# Shaping a minibinder against a bacterial DNA lyase

The target is a DNA-(apurinic or apyrimidinic site) lyase from Micrococcales: MPEGDTVMWAAARLNRALLGQRLTRTDLRTPRLATVDLSGRECLPVVTHGKHMLHRLEGGVTIHSHFKMEGRWSLLPAPSTLQGRAAAGAEADVRRAVTAHTTRALLYTPRTLAVGSKLGVLDVLETAREGDVVGHLGPDLLADDWDDGGRGRALDNLRAQPERPVGEALLDQRLVAGLGTFWISEMLWVHRILPWTQLAAMPDGVLEAVLDDARRLMLVSGRTGVQSSTGDARAGQDRYVHARSGMACLRCNDTIRVAMAGDPGRERTLFSCPTCQGGLAPNDDGRPQGVLRERKKTGKRYKG

The starting design is a 76-residue minibinder: MTKEEREKLIKELEEALKPYEKLLEKILEGTAYNPEFRKLFMKVMGLNDEEAERFVKGMHRFFRAVEEIIEELKKM

Structure prediction before any mutation:
Amino acid sequence: MPEGDTVMWAAARLNRALLGQRLTRTDLRTPRLATVDLSGRECLPVVTHGKHMLHRLEGGVTIHSHFKMEGRWSLLPAPSTLQGRAAAGAEADVRRAVTAHTTRALLYTPRTLAVGSKLGVLDVLETAREGDVVGHLGPDLLADDWDDGGRGRALDNLRAQPERPVGEALLDQRLVAGLGTFWISEMLWVHRILPWTQLAAMPDGVLEAVLDDARRLMLVSGRTGVQSSTGDARAGQDRYVHARSGMACLRCNDTIRVAMAGDPGRERTLFSCPTCQGGLAPNDDGRPQGVLRERKKTGKRYKG
Amino acid sequence: MTKEEREKLIKELEEALKPYEKLLEKILEGTAYNPEFRKLFMKVMGLNDEEAERFVKGMHRFFRAVEEIIEELKKM
């Protein structure tokens, strides 16, 4: 599940591979970008804010992307570096990336081909206007300066909405940026808070602890490429509640529930244990739910 | 348009788009990696190299545009 940690990890990999190289060719497969040619521009740092990725280029140009549900950036050897039988596997990978209908962006450098797949957002803008795409967002939970004001601003933003359920408030990127359904479900379970608890009703200090633990674990995830609330990366062992509706809670053995959070048209699913977290969602009638067996999840670890 | 009409249109567009995914991939592969196919494509379409490149990129952008229309319909 792409959240701020996934984006941070991908940005670090892109920086290691691209920084300082010049783009030799680009293919941006969005209708609005039909006339954009970024060849010749030097790759400057890739930076992030929450779930938004900003690839800065020489001359004040930024490629903006957002993974949404299934997006990713991956890296391949540049085609110009591939010769002989030993390169056959990499040549096949490049061919698949060039021809796949899911490929949204191809960024070529002398050494590396960066492939943007299933990107929910892909756009090009002036670097000076990055505020148009991230300026309305709350403090980035993973920002280096979080402890130097960002944490306080995020808490102020959340506390200004006392009647709002904590689960949907933490999903609101305008209040705090970077959290998604995985980390929200896991952290609220760890702290025994029902996602539909109003912010004003939370016990003193708990909101702070939720944010602090989320940041700590997400920074580990963003640095290692392993998304786990439990510290265990093994399949089926990397989470307590997220995407485990119908299964037993690891703490109390009650059945994990799933319900929608947020306003109509913008709902997201959140997972919780009724016993550990003190109830059911307001829109949950308590009837048996099925395990999410008909949908395949992406891997537990983010893949580049 | 009614909710029912919107849901039907979405389904119809998704179904129509599925075979286009394969066609797009075959054209992309053929024009990039099969010189005989590329020459034939250019001849049939009446295009030079640059025009063929723009046309094929246009096919992909059209596919993405239809996907975006579907996404917008789902938000209504």
């Amino acid at each position: 599940m792409p959240e701020g940690d996934t984006v941070m990890w991908a940005a670090a990999r892109l920086n290691r591979a691209l920084l300082g190289q010049r783009l030799t060719r680009t293919d941006l497969r969005t209708p609005r970008l039909a006339t954009v040619d970024l060849s010749g521009r030097e790759c400057l740092p890739v930076v992030t804010h929450g779930k938004h990725m900003l690839h800065r280029l020489e001359g004040g140009v930024t490629i903006h992307s957002h993974f949404k549900m299934e997006g990713r950036w991956s890296l391949l050897p540049a085609p110009s570096t591939l010769q002989g039988r030993a390169a056959a596997g990499a040549e096949a990978d490049v061919r698949r990336a060039v021809t796949a209908h899911t490929t949204r962006a191809l960024l070529y450098t002398p050494r590396t081909l960066a492939v943007g797949s299933k990107l929910g957002v892909l756009d090009v803008l002036e670097t000076a206007r990055e505020g148009d795409v991230v300026g309305h967002l709350g403090p980035d939970l993973l920002a280096d300066d979080w402890d130097d004001g960002g944490r306080g601003r995020a808490l102020d933003n959340l506390r200004a909405q006392p009647e709002r359920p904590v689960g949907e408030a933490l999903l609101d990127q305008r209040l705090v940026a970077g959290l998604g359904t995985f980390w929200i479900s896991e952290m609220l379970w760890v702290h025994r808070i029902l996602p539909w608890t109003q912010l004003a009703a939370m016990p003193d200090g708990v909101l702070e602890a939720v944010l602090d633990d989320a940041r700590r674990l997400m920074l580990v995830s963003g640095r290692t490429g392993v998304q786990s609330s439990t510290g265990d990366a093994r399949a089926g062992q990397d989470r307590y509640v997220h995407a485990r509706s119908g299964m037993a809670c690891l703490r109390c053995n009650d059945t994990i529930r799933v319900a929608m959070a947020g306003d109509p048209g913008r709902e997201r699913t959140l997972f919780s244990c009724p016993t550990c977290q003190g109830g059911l969602a307001p829109n949950d009638d308590g009837r048996p739910q099925g395990v999410l067996r008909e949908r395949k999840k992406t891997g537990k670890r983010y893949k580049g | 348009m009614t909710k029912e009409e919107r849901e039907k249109l979405i389904k119809e567009l998704e179904e129509a788009l599925k075979p286009y995914e394969k066609l797009l991939e075959k054209i992309l592969e053929g024009t990039a990696y099969n010189p005989e196919f590329r020459k034939l494509f250019m001849k049939v379409m009446g295009l030079n190299d640059e025009e063929a490149e723009r046309f094929v990129k246009g096919m992909h952008r059209f596919f993405r545009a239809v996907e975006e229309i579907i996404e917008e319909l789902k938000k209504m």

The site centres on two stretches of the target. One runs from Asp27 through a loop bearing Arg29 and Thr30 to Pro31 and Ala34. The other includes helical Arg95 and Thr99, loop residues Ala100 and His101, and Arg104 on a strand. The binder meets them with helices 1 and 3.

All structures and binding outcomes here are computed, with none measured in a laboratory. Each candidate in this ranked series is built from, and compared with, the best so far, called the working design. Changes always refer to the binder.

## The charged contacts and their neighbours

Binder Glu67, on helix 3, forms a salt bridge with target Arg104. What verdict would you give p.Glu67Tyr?

Prediction: Unfavourable; binding goes down. The candidate cannot be placed reliably on the target. Tyrosine is uncharged, so losing the salt bridge is the likely cost.

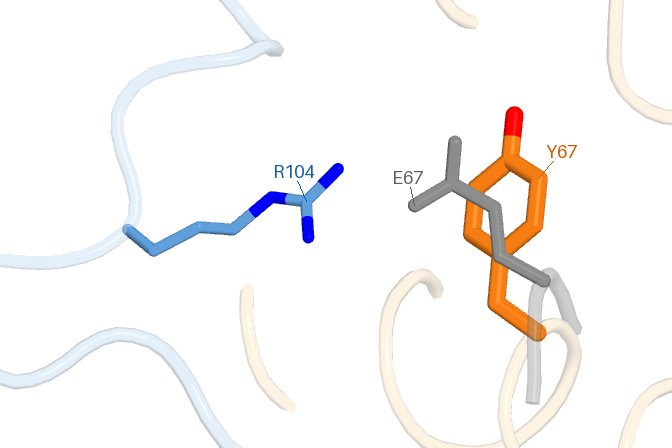
The change p.Glu67Tyr beside target Arg104, with the old side chain gray, the new one orange and the target blue. Throughout, dashed lines are the polar contacts of just the one model drawn; the text follows the consensus of the predictions, so the two can differ.

On helix 1, binder Glu29 lies against target Arg95 and Thr99, forming a salt bridge with the arginine. Does p.Glu29Asp leave binding better or worse?

Prediction: Better, and Asp29 joins the working design. It keeps the salt bridge and the contact with Thr99. Being one carbon shorter, it may hold the same charge in place with less flexibility to give up.

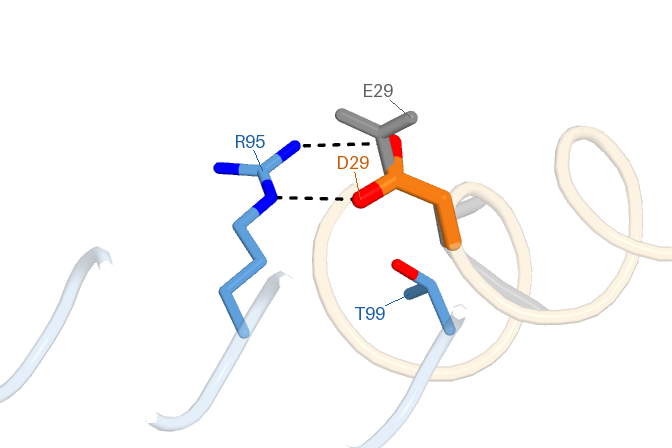
The change p.Glu29Asp with target Arg95 and Thr99.

Binder Glu68, on helix 3, pairs with the charge of target Arg32. Is p.Glu68Met a better binder, a worse one, or equivalent?

Prediction: Equivalent, so Glu68 stays. Methionine rests against target Pro31 instead. Elsewhere, binder Lys57 no longer sits near the like charge of target Arg25, and binder His60 loses its packing with target His101. These gains and losses may cancel.

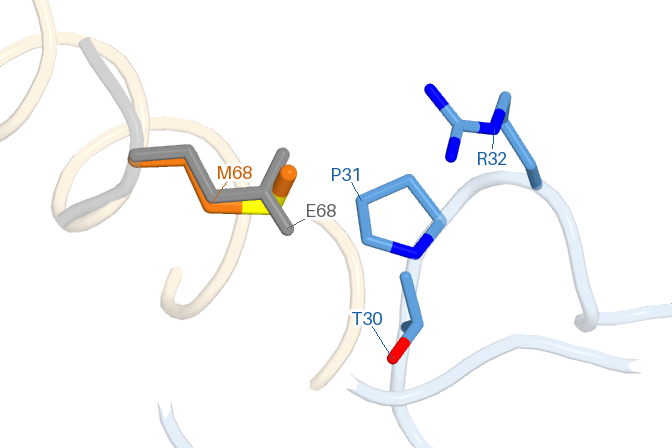
The change p.Glu68Met with target Thr30, Pro31 and Arg32.

The ring of binder Phe63, also on helix 3, leans on target His101. Does p.Phe63Ser strengthen or weaken the complex?

Prediction: It weakens it. No dependable arrangement of the two proteins emerges. Serine is probably too small to cover the histidine as a ring does.

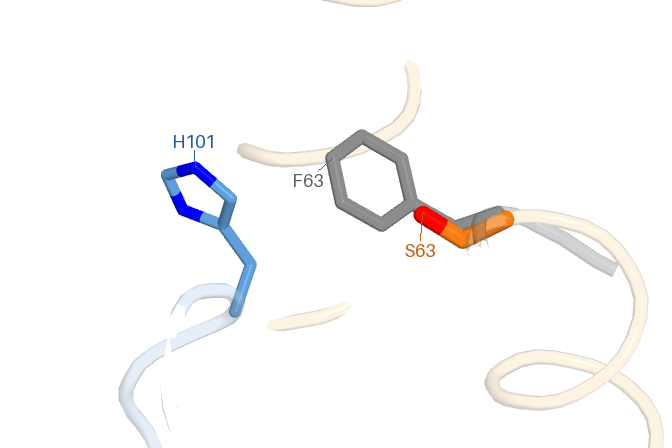
The change p.Phe63Ser with target His101.

Binder Asp29 pairs with target Arg95 and touches Thr99. Binder Arg64, on helix 3, lies against target Pro31 and the similarly charged Arg104. What is your verdict on p.Asp29Leu with p.Arg64Lys?

Prediction: Strongly unfavourable; binding falls sharply. The binder's position becomes uncertain. Leucine cannot form a salt bridge, and lysine lacks arginine's flat guanidinium group, so either change could be responsible.

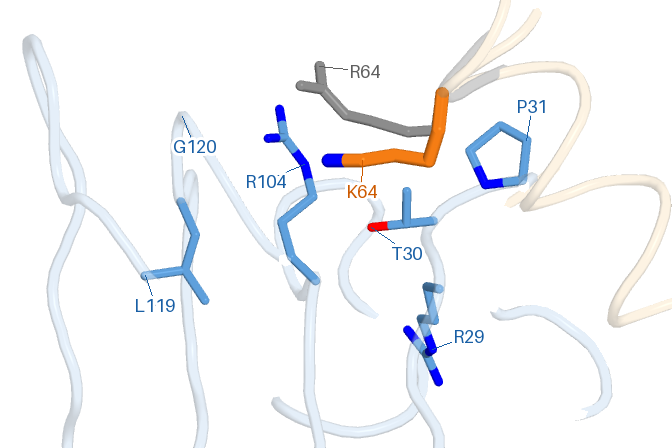
The change p.Arg64Lys, overlaid on the earlier pose, near target Pro31 and Arg104.

Binder Phe63 covers target His101, while binder Glu67 reaches target Arg104. Is binding better or worse after p.Phe63Lys and p.Glu67Asp?

Prediction: Far worse, with no trustworthy placement to inspect. Lysine swaps a ring for a positive charge near an arginine-rich surface, and aspartate may fall short of Arg104. Their effects cannot be separated.

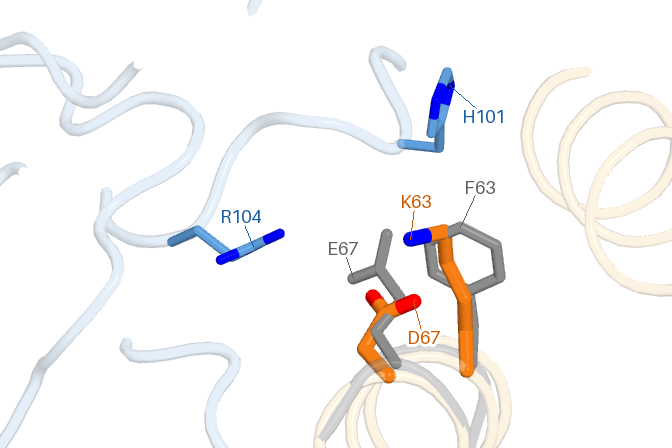
The changes p.Phe63Lys and p.Glu67Asp, overlaid on the earlier pose, with target His101 and Arg104.

## Around the target's His101 loop

From helix 3, binder His60 touches target Arg29 and His101 and hydrogen-bonds to the latter's backbone. Evaluate p.His60Leu: better binder, worse binder, or equivalent?

Prediction: A far worse binder, whose contacts cannot be assigned with confidence. Leucine offers similar bulk but no side-chain hydrogen bonds, suggesting that this spot between the two target stretches needs a polar group.

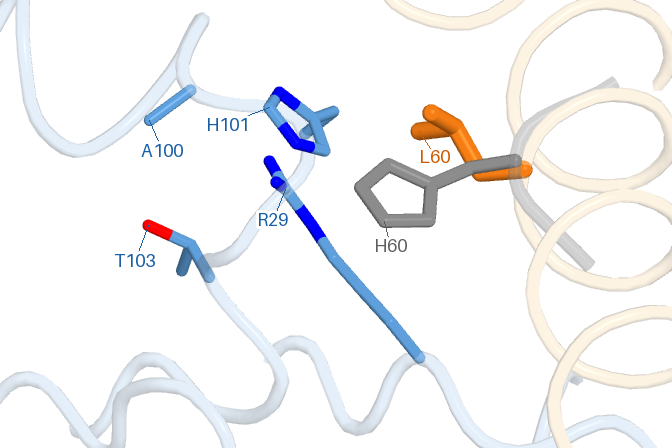
The change p.His60Leu, overlaid on the earlier pose, near target Arg29 and His101.

Binder Glu25, on helix 1, touches target Ala100 and His101, hydrogen-bonding to the histidine's side chain and backbone. Binder Arg64 meets target Pro31 and Arg104. Do p.Glu25Asp and p.Arg64Ser strengthen or weaken the complex?

Prediction: They weaken it greatly, leaving the docking unresolved. Both side chains become shorter, and either may fail to reach its partners.

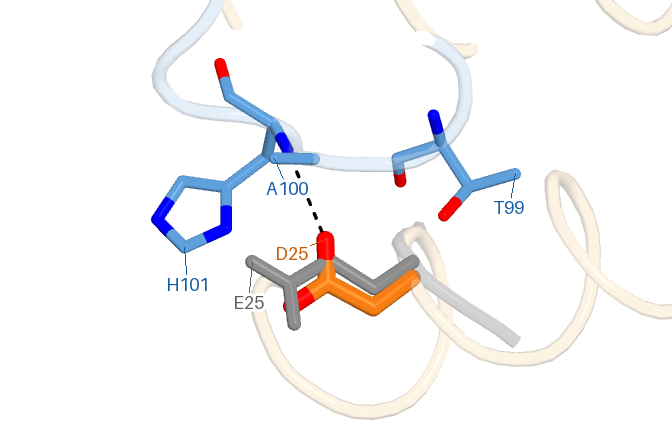
The change p.Glu25Asp with target Thr99, Ala100 and His101.

On helix 3, binder Arg61 lies across target Thr30, Pro31 and Ala34, and binder Phe63 meets target His101. How would you judge p.Arg61Val with p.Phe63His?

Prediction: Strongly favourable; binding rises sharply, and both changes carry forward. Val61 still touches Thr30 and Pro31, and His63 keeps a ring against His101. Binder Glu21 gains a hydrogen bond to target His101. Binder Lys57 leaves the vicinity of target Arg25, forming a salt bridge with target Asp27 and a hydrogen bond to the backbone of target Leu28. Removing a long, positive side chain may let the helix settle against this basic surface, though neither change is tested alone.

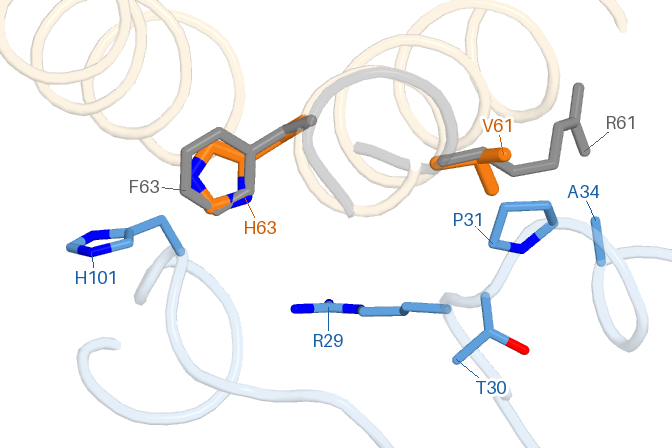
The changes p.Arg61Val and p.Phe63His with target Thr30, Pro31, Ala34 and His101.

Binder Glu25 still touches target Ala100 and hydrogen-bonds to His101. Does p.Glu25Asp alone bind better or worse than the new working design?

Prediction: Worse. Aspartate preserves the hydrogen bonds and packing with His101 but loses Ala100. Glutamate's extra carbon apparently helps it fit along the loop.

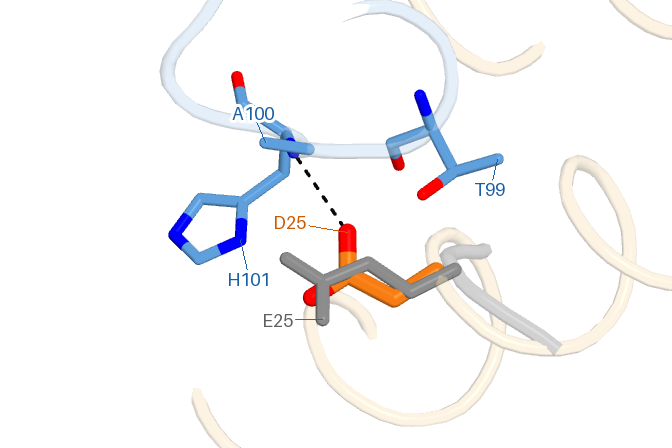
The change p.Glu25Asp beside target Thr99, Ala100 and His101.

Binder Glu25 holds the target's Ala100 and His101, while binder Asp29 engages its Arg95 and Thr99. Do p.Glu25Leu and p.Asp29Phe make a better, worse or equivalent binder?

Prediction: A far worse binder. It docks differently, with Phe29 against target Val220, Thr224 and Val226, and Leu25 just grazing Thr224. The two acids probably help specify the original site through polar bonds that hydrophobic side chains cannot make.

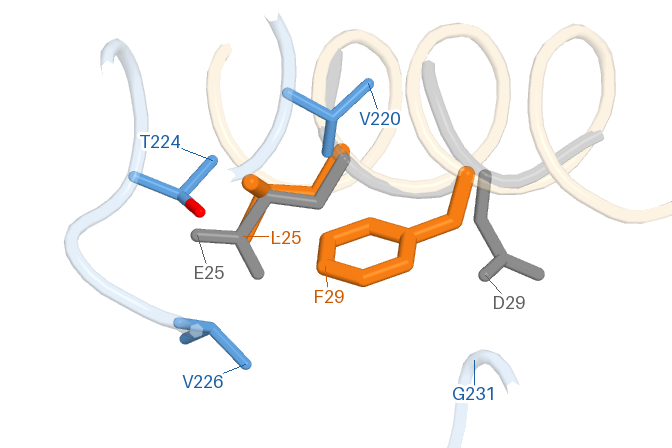
The changes p.Glu25Leu and p.Asp29Phe, with the old binder overlaid on the new pose, near target Val220, Thr224 and Val226.

## Along binder helices 1 and 3

Binder Glu21 touches and hydrogen-bonds to target His101, and binder Arg64 now contacts target Thr30, Pro31 and Arg104. Is the complex stronger or weaker with p.Glu21Thr and p.Arg64Gln?

Prediction: Much weaker. Thr21 touches His101 without the hydrogen bond. Gln64 keeps the arginine's neighbours and adds a hydrogen bond to Arg104, while binder Tyr33 gains contact with target Val98. These contacts do not explain so large a drop.

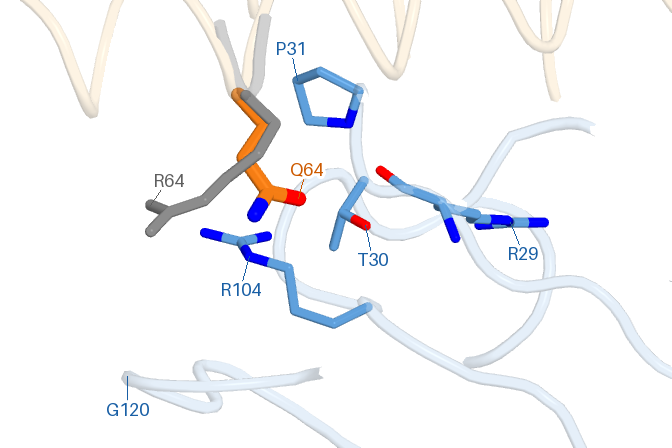
The change p.Arg64Gln with target Thr30, Pro31 and Arg104.

Neither binder Leu23, on helix 1, nor Phe62, on helix 3, makes lasting contact with the target. What verdict fits p.Leu23Ile with p.Phe62Ile?

Prediction: Unfavourable; binding declines. The isoleucines likewise make no consistent contact, though binder Tyr33 picks up target Val98. The cause may lie within the binder, where isoleucine's branching near the backbone could disturb helix packing.

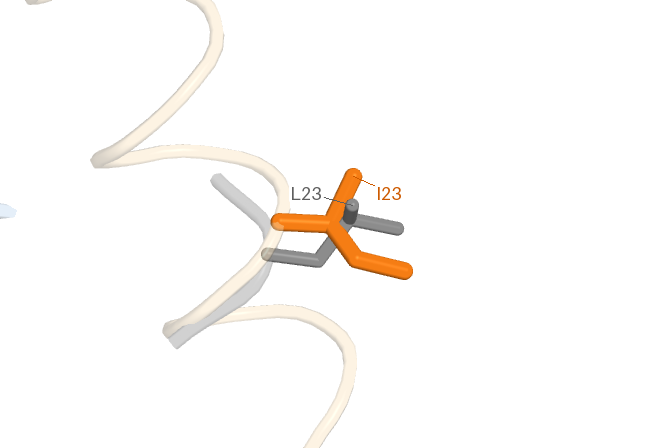
The change p.Leu23Ile, with no target residue near enough to draw.

Binder Glu21 hydrogen-bonds to target His101, while binder Ala65 only brushes target Pro31. Do p.Glu21Arg and p.Ala65Gly leave binding better or worse?

Prediction: Better, and both enter the working design. Arg21 lies against His101 without the hydrogen bond, and Gly65 remains at the fringe of Pro31. That bond therefore seems dispensable, but the contacts do not reveal which change helps.

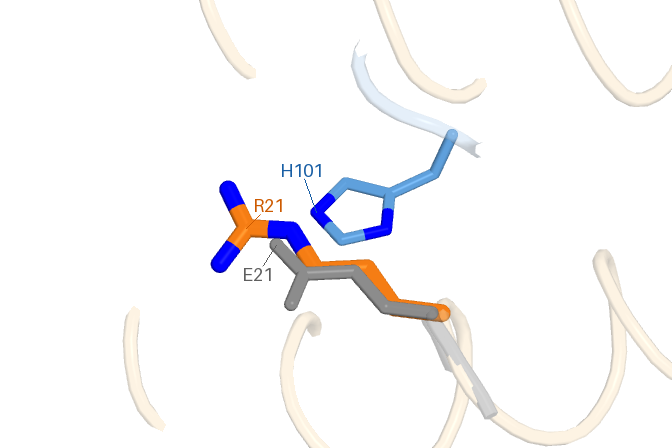
The change p.Glu21Arg with target His101.

Binder Asp29 pairs with target Arg95 and touches Thr99. Binder Lys57 pairs with target Asp27, touches Arg29 and Ala34, and hydrogen-bonds to Ala34's backbone. Evaluate p.Asp29Trp with p.Lys57Arg: better, worse or equivalent?

Prediction: A far worse binder. Trp29 touches both former neighbours but forms no salt bridge. Arg57 retains the bonds to Asp27 and Ala34 while losing the packing against Arg29 and Ala34. The missing charge at binder position 29 is a plausible cause, although this pair does not isolate it.

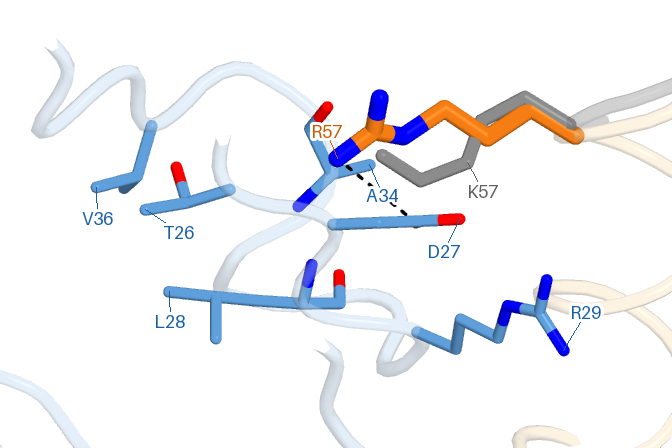
The change p.Lys57Arg with target Asp27, Leu28, Arg29 and Ala34.

The binder's Leu28, on helix 1, rests on target Thr99. Does p.Leu28Ser strengthen or weaken the complex?

Prediction: It strengthens it, and Ser28 is kept. Serine still touches Thr99, while binder Val61 trades contact with target Thr30 for Arg29. A small polar residue may suit the threonine and allow a closer overall fit.

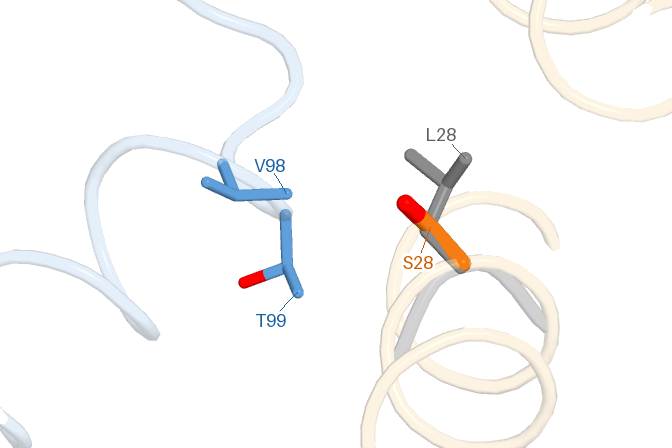
The change p.Leu28Ser with target Val98 and Thr99.

Binder Leu24 sits against target His101, and binder Arg64 against target Thr30, Pro31 and Arg104. What verdict would you give p.Leu24Phe with p.Arg64Tyr?

Prediction: Strongly unfavourable; binding drops steeply. Both rings keep the same neighbours, and the like-charge pairing with Arg104 disappears, but binder Lys57 loses its hydrogen bond to the backbone of target Leu28. One or both rigid rings may nudge the helices out of position.

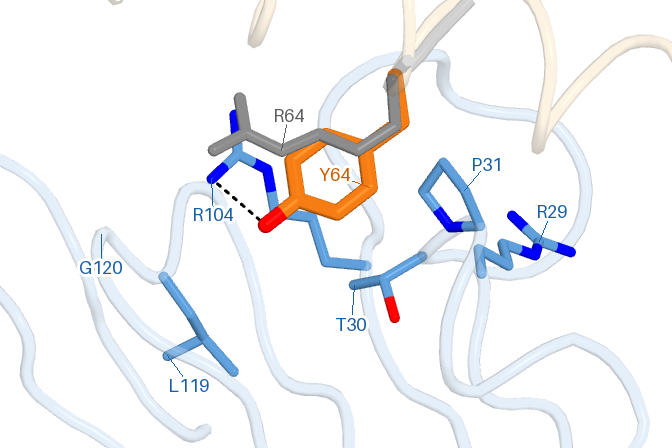
The change p.Arg64Tyr with target Thr30, Pro31 and Arg104.

## The whole interface

The best design carries p.Glu21Arg, p.Leu28Ser, p.Glu29Asp, p.Arg61Val, p.Phe63His and p.Ala65Gly. Its interface is modelled with confidence, and it is predicted to bind far better than the start.

Its sequence is: MTKEEREKLIKELEEALKPYRKLLEKISDGTAYNPEFRKLFMKVMGLNDEEAERFVKGMHVFHRGVEEIIEELKKM

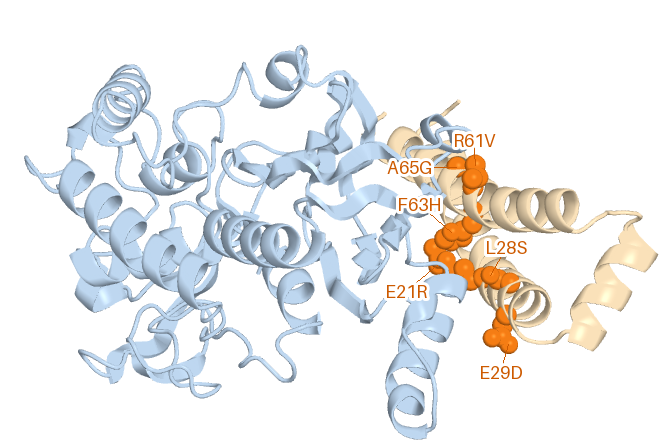
The final complex, with the target pale blue, the binder pale orange and side chains that differ from the start as orange spheres.

On binder helix 1, the predictions favour acids of particular lengths: glutamate at 25 for the target's His101 loop, and aspartate at 29 for target Arg95. Small, polar Ser28 is preferred to leucine beside target Thr99, which binder Tyr33 also touches. Binder Arg21 and Leu24 add packing around target His101.

On helix 3, they favour polar His60 beside target Arg29, a ring at 63 against target His101, and Glu67 opposite target Arg104. Compact Val61 over target Pro31 does well in combination with His63, and Lys57 supplies a positive partner for target Asp27.

The predictions argue against hydrophobic replacements for binder Glu25, Asp29 or His60, removing the ring at 63, or removing the charge at 67. Binder Arg64 is also worth keeping despite its positive neighbour: every candidate replacing it is predicted to bind far worse, although each carries another change as well.